An isoleucine on a strand of the target, a Roadblock/LAMTOR2 domain-containing protein from Thermococcus, lies at the heart of this binding site, among other hydrophobic side chains and several acidic ones. The binder is a helical miniprotein of 69 residues. All structures and binding effects here are computed predictions, not bench measurements.

Target sequence: MFENVIADLLRVDGVKGVAIVSKDGLLIEGQASDRTIDVESVAAMVATIYGTALNVSNEVFHEEAVDMVTLESPKGKIITVEAGENAVLTVLTDPKVNLGLVRIYLKRNAQKVASML

Starting binder: SLSKAEKEALMKKIRKLKAGVLKKVAKYRAELAKVKSEKEREEIKKILRELAYSYVMLEAMLNKVERAQ

In silico complex, binder last:
Amino acid sequence: MFENVIADLLRVDGVKGVAIVSKDGLLIEGQASDRTIDVESVAAMVATIYGTALNVSNEVFHEEAVDMVTLESPKGKIITVEAGENAVLTVLTDPKVNLGLVRIYLKRNAQKVASML
Amino acid sequence: SLSKAEKEALMKKIRKLKAGVLKKVAKYRAELAKVKSEKEREEIKKILRELAYSYVMLEAMLNKVERAQ
């Protein structure tokens, strides 16, 4: 069901992992091109990060949603977008990735995920 | 459309089903922490993904019922 979403995102240059995660931190589906990446562990942590970001957006901007959360590290990036009311779509990337391109592919595929849930 | 009583009863049933799924998630997460076989670990991970999907579908169903007129 989610195979096309995963494959589409993994084809983007610099994307090393993709996860579809419930907002409660349950991994719905995910895959990484690097087998050392534990997508199960990433899912739980990403949901926590997103939840905290949402709280910040509510307090600071008076918004009930977060468009995108980006964590930048010297070794890579974790980029997460909302995928409907009940899930998030996240990618793990190399440190030097085209963020504009990743954003486009994430937003497009998040709409697909939302329609499947 | 559903009556208020029917809506409330259905939401209660869905919430109970969601709680049951979370109990199973906790059970299989505990098993995953104990199991060392790569094959058995992958089987448990599959079950956890199926439970995650079920949980989200139950959440989606609950949202639809809450919005029903």

The binder works mainly through its second helix, where A52, Y53 and V56 rest against that isoleucine, target I28. Binder R49 forms salt bridges with target E29 and E40, and binder R67 with target E85. Each mutant is built on, and compared with, the best design so far, and only improvements carry forward.

## V56Y

What does tyrosine do in place of this second-helix valine?

Result: V56Y is predicted to be severely damaging. The valine nestles against target S22, I28 and L117, whereas the mutant has no reliable bound arrangement. The ring is probably too bulky for this space.

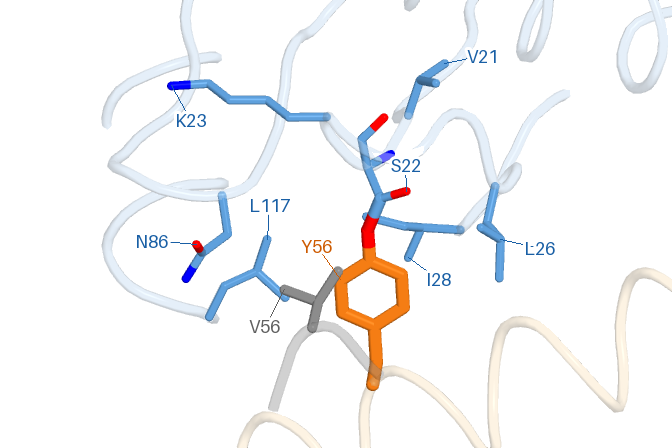
V56Y, with the old side chain gray, the new one orange, and target residues including S22, I28 and L117 blue. Only one of the repeated predictions is pictured each time, with dashes for its possible hydrogen bonds; the discussion ignores those that don't recur across predictions.

## R29P/M57E

How does the binder respond to a first-helix proline and a second-helix glutamate?

Result: The predicted effect is strongly negative. Binder R29 only grazes target G25 and L26, while binder M57 leans on target L117. The mutant cannot be placed confidently. Proline may disrupt the helix, and glutamate may suit a leucine neighbour poorly, but their effects cannot be separated here.

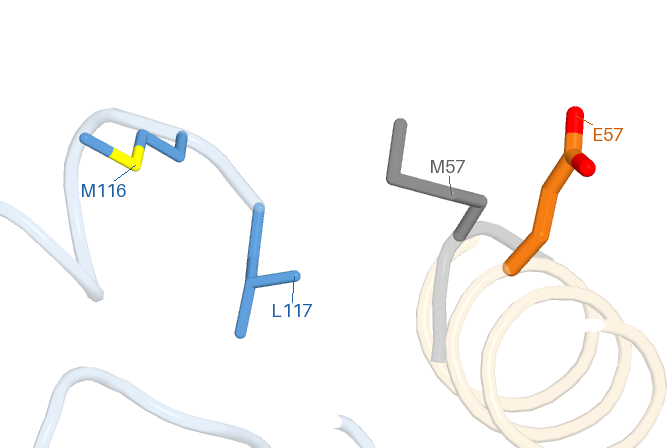
M57E beside target M116 and L117.

## E59Q

What happens when binder position 59, on the second helix, loses its charge?

Result: E59Q is predicted to boost binding and carries forward. The glutamate sits near target D24, another negative charge. The similarly sized glutamine presumably relieves that repulsion. It also settles against target N86, while binder N63 gains packing against target E85.

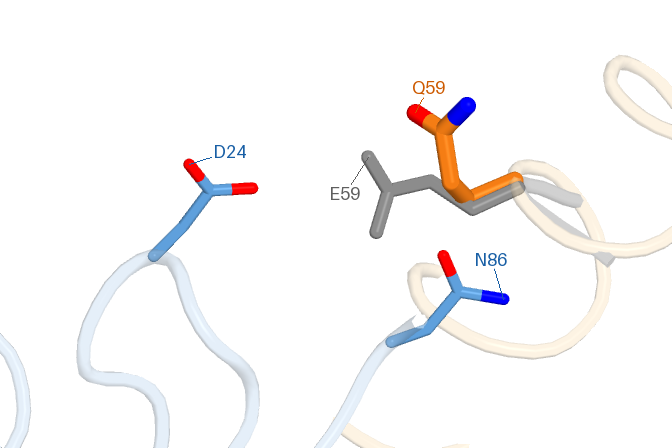
E59Q with target D24 and N86.

## A52G/A60L

What if one second-helix alanine shrinks and another grows?

Result: This mutant is far less likely to bind, by the model. Beforehand, binder A52 contacts target L26 and I28, and binder A60 just reaches target N86. Afterwards, no convincing complex emerges. Either mutation could be responsible.

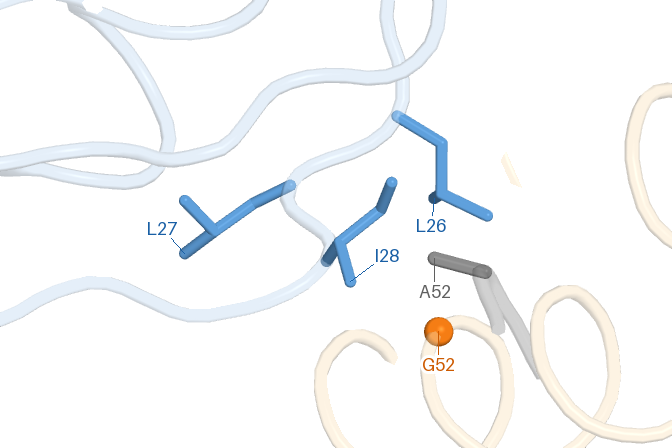
A52G with target L26, L27 and I28.

## R49L

How does leucine compare with arginine at binder position 49?

Result: R49L is predicted to diminish binding sharply. The arginine lies along target L27, I28 and E29, pairing its charge with E29. Leucine is shorter and cannot form that salt bridge, which may explain why the mutant finds no dependable fit.

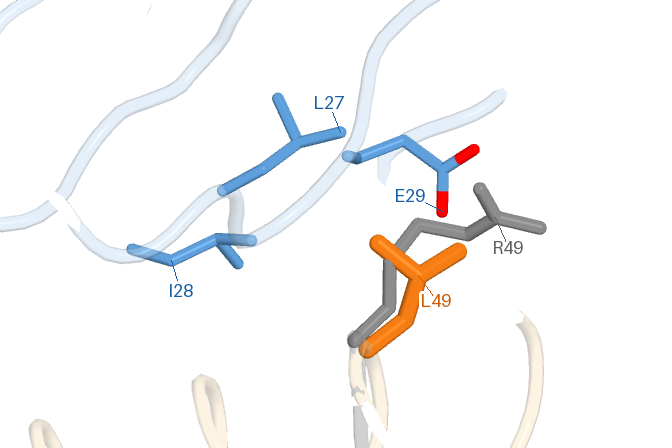
R49L against target L27, I28 and E29.

## R67K

Does it matter which positive residue sits near the end of the second helix?

Result: R67K is predicted to be tolerated, with no real change, so arginine stays. Both side chains form a salt bridge with target E85, suggesting that either positive group serves.

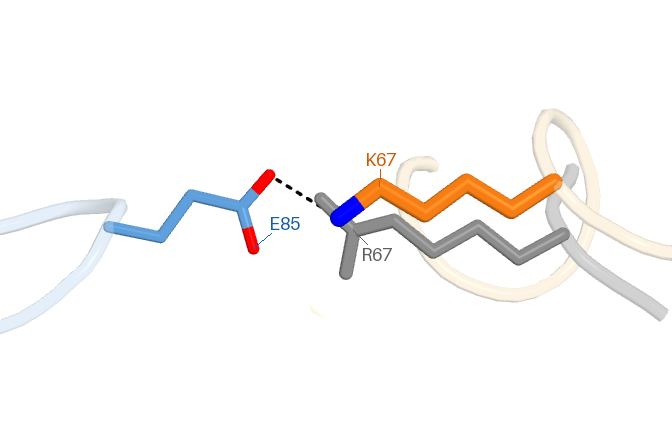
R67K and target E85.

## Q59G

What follows from removing the side chain at binder position 59?

Result: The predicted effect of Q59G is negative. The position loses its contact with target N86, and binder N63 loses both its hydrogen bond to N86 and its packing against target E85. Binder V56 now reaches N86, apparently without compensating. Glutamine seems to offer more than the absence of charge.

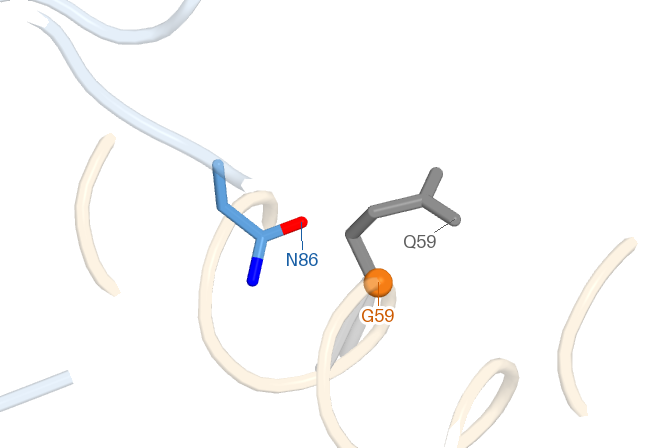
Q59G next to target N86.

## R29I

What does isoleucine do at position 29 of the binder's first helix?

Result: R29I is predicted to be highly damaging, leaving no trustworthy bound structure. The arginine only brushes target G25 and L26, so its contacts do not explain a loss this large.

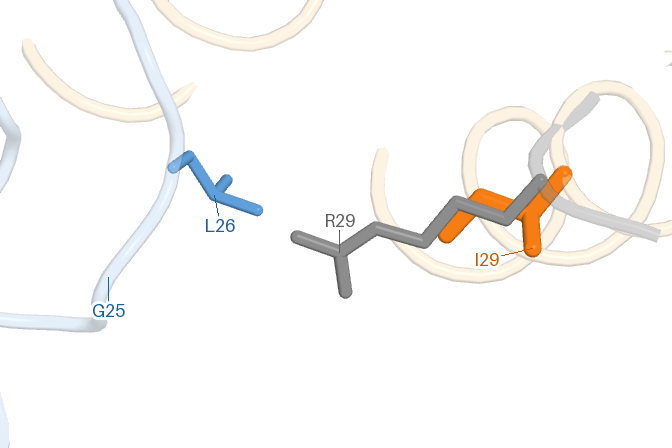
R29I near target G25 and L26.

## A52G

How does glycine at binder position 52 fare alone?

Result: Predicted binding is essentially unchanged, and alanine stays. Glycine only skims target L26, L27 and I28, and binder R49 loses its packing against target I28 and E29. Since this is tolerated, the A52G/A60L loss probably comes from the leucine, alone or in combination.

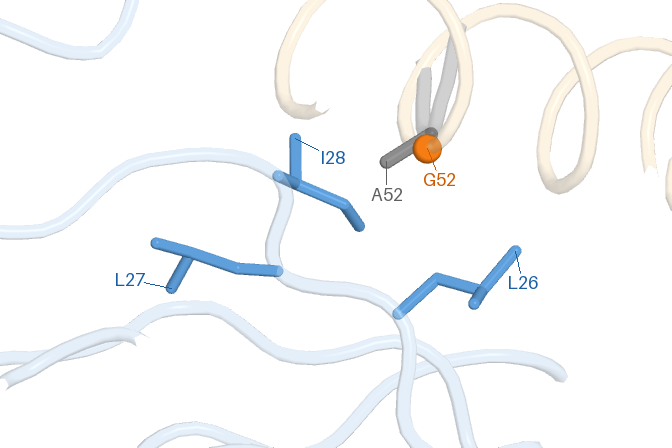
A52G facing target L26, L27 and I28.

## L48M/M57E

What comes of pairing M57E with another second-helix mutation, L48M?

Result: The pair is predicted to diminish binding. Binder L48 has marginal contact with target L27 and E40, and binder M57 rests on target L117. Neither replacement keeps a consistent contact. Losing the L117 packing is a plausible cause, though neither mutation is tested alone.

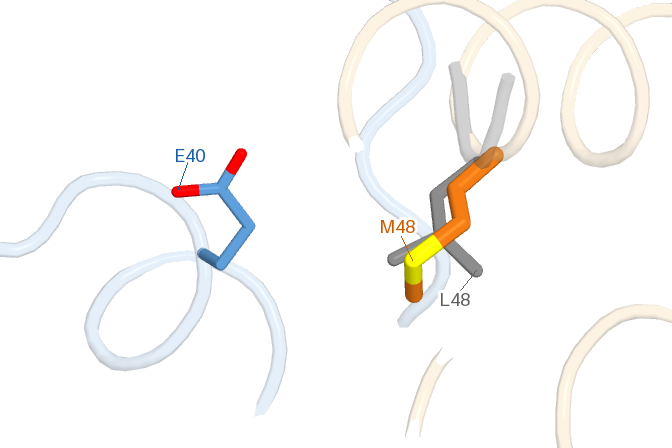
L48M with target E40.

## A52Q

What about a longer, polar side chain at binder position 52?

Result: A52Q makes the design much less likely to bind, by the model. Alanine tucks against target L26 and I28, while the glutamine mutant has no credible placement. With glycine tolerated, this looks like a limit on size.

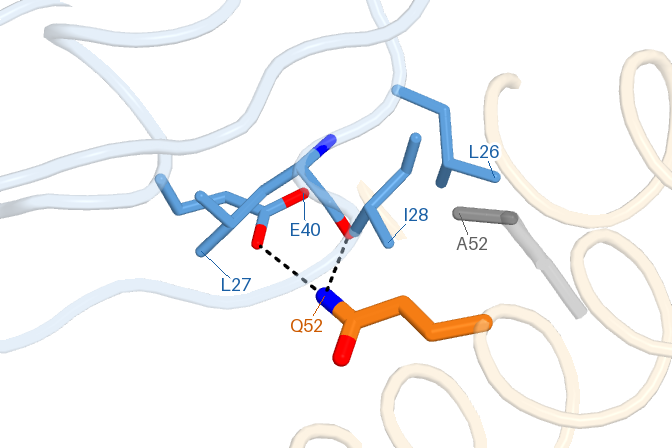
A52Q among target L26, L27, I28 and E40.

## A60N

How does asparagine behave at binder position 60?

Result: The predicted effect is neutral, and A60N is not kept. Where alanine hardly meets target N86, asparagine hydrogen bonds to it, and binder Y53 gains a hydrogen bond to the backbone of target M116. Asparagine's weak preference for helices may offset these gains.

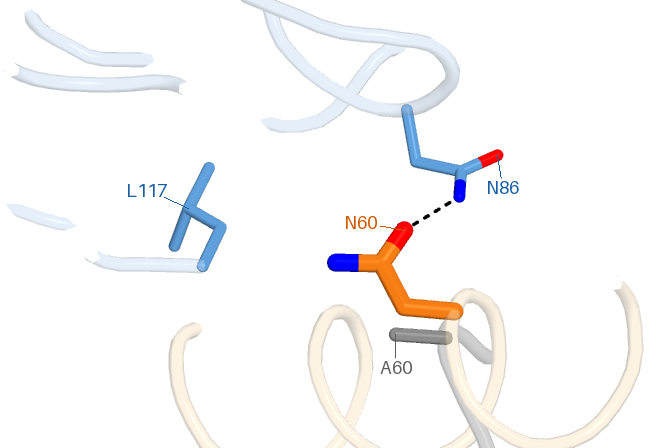
A60N with target N86 and L117.

## A60S

And what does serine do at the same position?

Result: A60S is predicted to be advantageous and joins E59Q in the best design so far. Serine also turns alanine's faint contact with target N86 into a hydrogen bond. Its smaller size may let it fit more easily than asparagine or leucine.

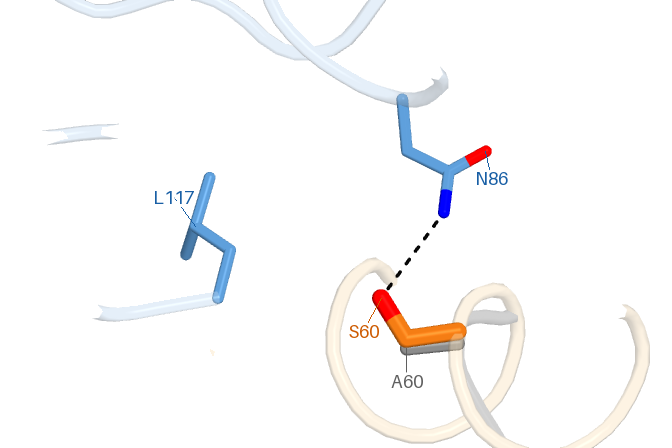
A60S with target N86 and L117.

## R49M/V56S

What happens with methionine at binder position 49 and serine at 56?

Result: Predicted binding falls steeply, and no reliable complex forms. Methionine cannot reproduce arginine's salt bridge to target E29, and serine offers less hydrophobic surface than valine to target I28 and L117. Either or both may be responsible.

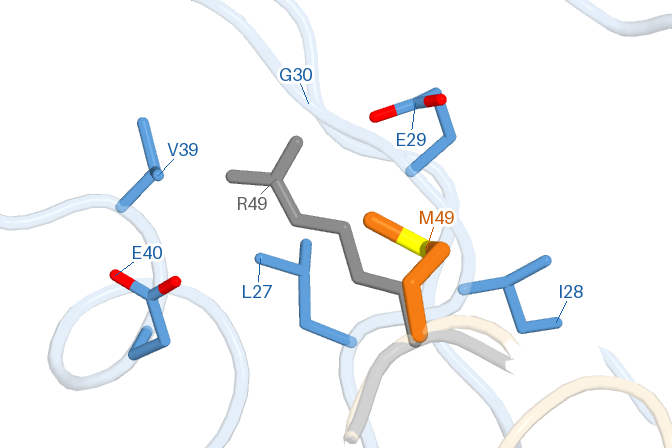
R49M laid onto the earlier design's pose, with target residues including L27, I28, E29 and G30.

## R49Y

How does an aromatic ring fare at binder position 49?

Result: R49Y has a large negative predicted effect. Like arginine, tyrosine lies along target L27, I28 and E29 and hydrogen bonds to the backbone of target G30, but the salt bridge disappears. Binder A52 loses its packing against target L26, and binder Y53 against target I28, although binder L22 gains contact with L26. Arginine's charge and shape probably help seat the helix.

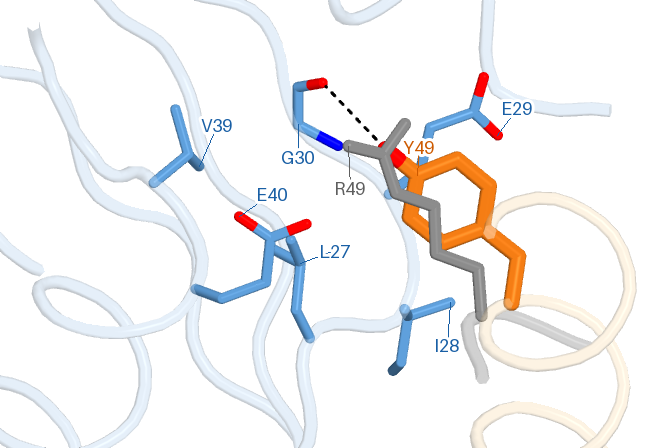
R49Y with target residues including L27, I28, E29 and G30.

## Y55H/M57R

What do histidine at 55 and arginine at 57 do in the binder's second helix?

Result: The predicted effect is positive, and both mutations are kept. Histidine retains tyrosine's packing against target D24 and L26 but drops the hydrogen bond to D24. Arginine preserves methionine's contact with target L117 and adds a hydrogen bond to the backbone of target M116. Binder Y53 also bonds to that backbone, and binder V56 gains contact with target N86. Neither mutation can be credited separately.

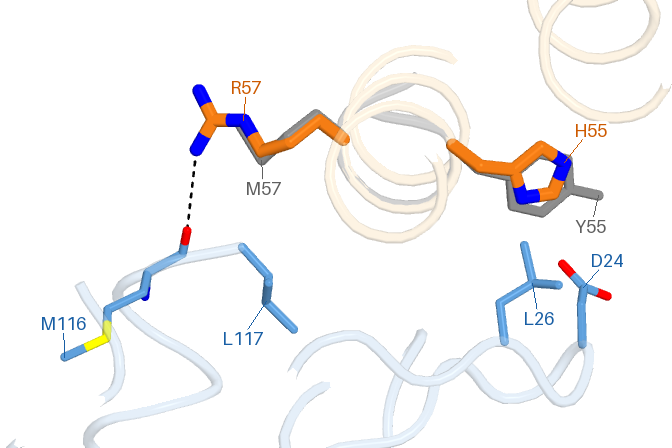
Y55H/M57R with target D24, L26, M116 and L117.

## What this target wants

The best design overall carries Y55H/M57R/E59Q/A60S. It has a confidently modelled interface and is predicted to bind far better than the start.

Final binder: SLSKAEKEALMKKIRKLKAGVLKKVAKYRAELAKVKSEKEREEIKKILRELAYSHVRLQSMLNKVERAQ

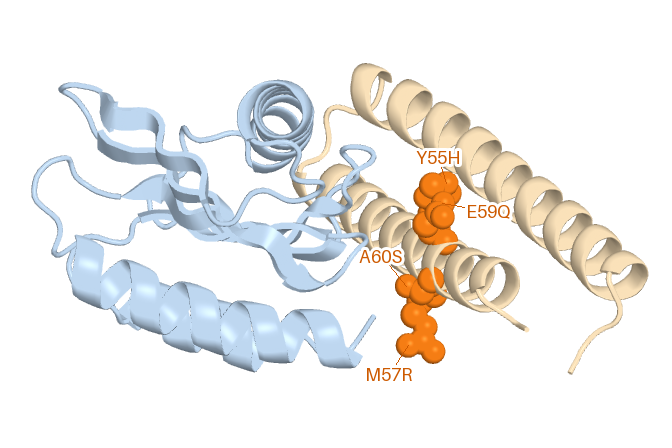
The whole final complex, with the target pale blue, the binder pale orange, and side chains that differ from the start as orange spheres.

The predictions favor a helix that fits closely over target L26, I28 and L117, with a small residue at binder position 52 and valine at 56. Binder Y53 packs broadly here, though it is never varied. Histidine at 55 and arginine at 57 are favored as a pair.

Around this core, the predictions favor binder R49 opposite target E29, and arginine or lysine at binder position 67 opposite target E85. Target N86 is best met by neutral polar side chains: binder Q59, S60 and the unvaried N63.

On the binder, the predictions argue against bulky residues at 52, 56 and probably 60, glutamate or glycine at 59, and possibly glutamate at 57. They also discourage replacing R49, or even R29, despite its scant contact with the target.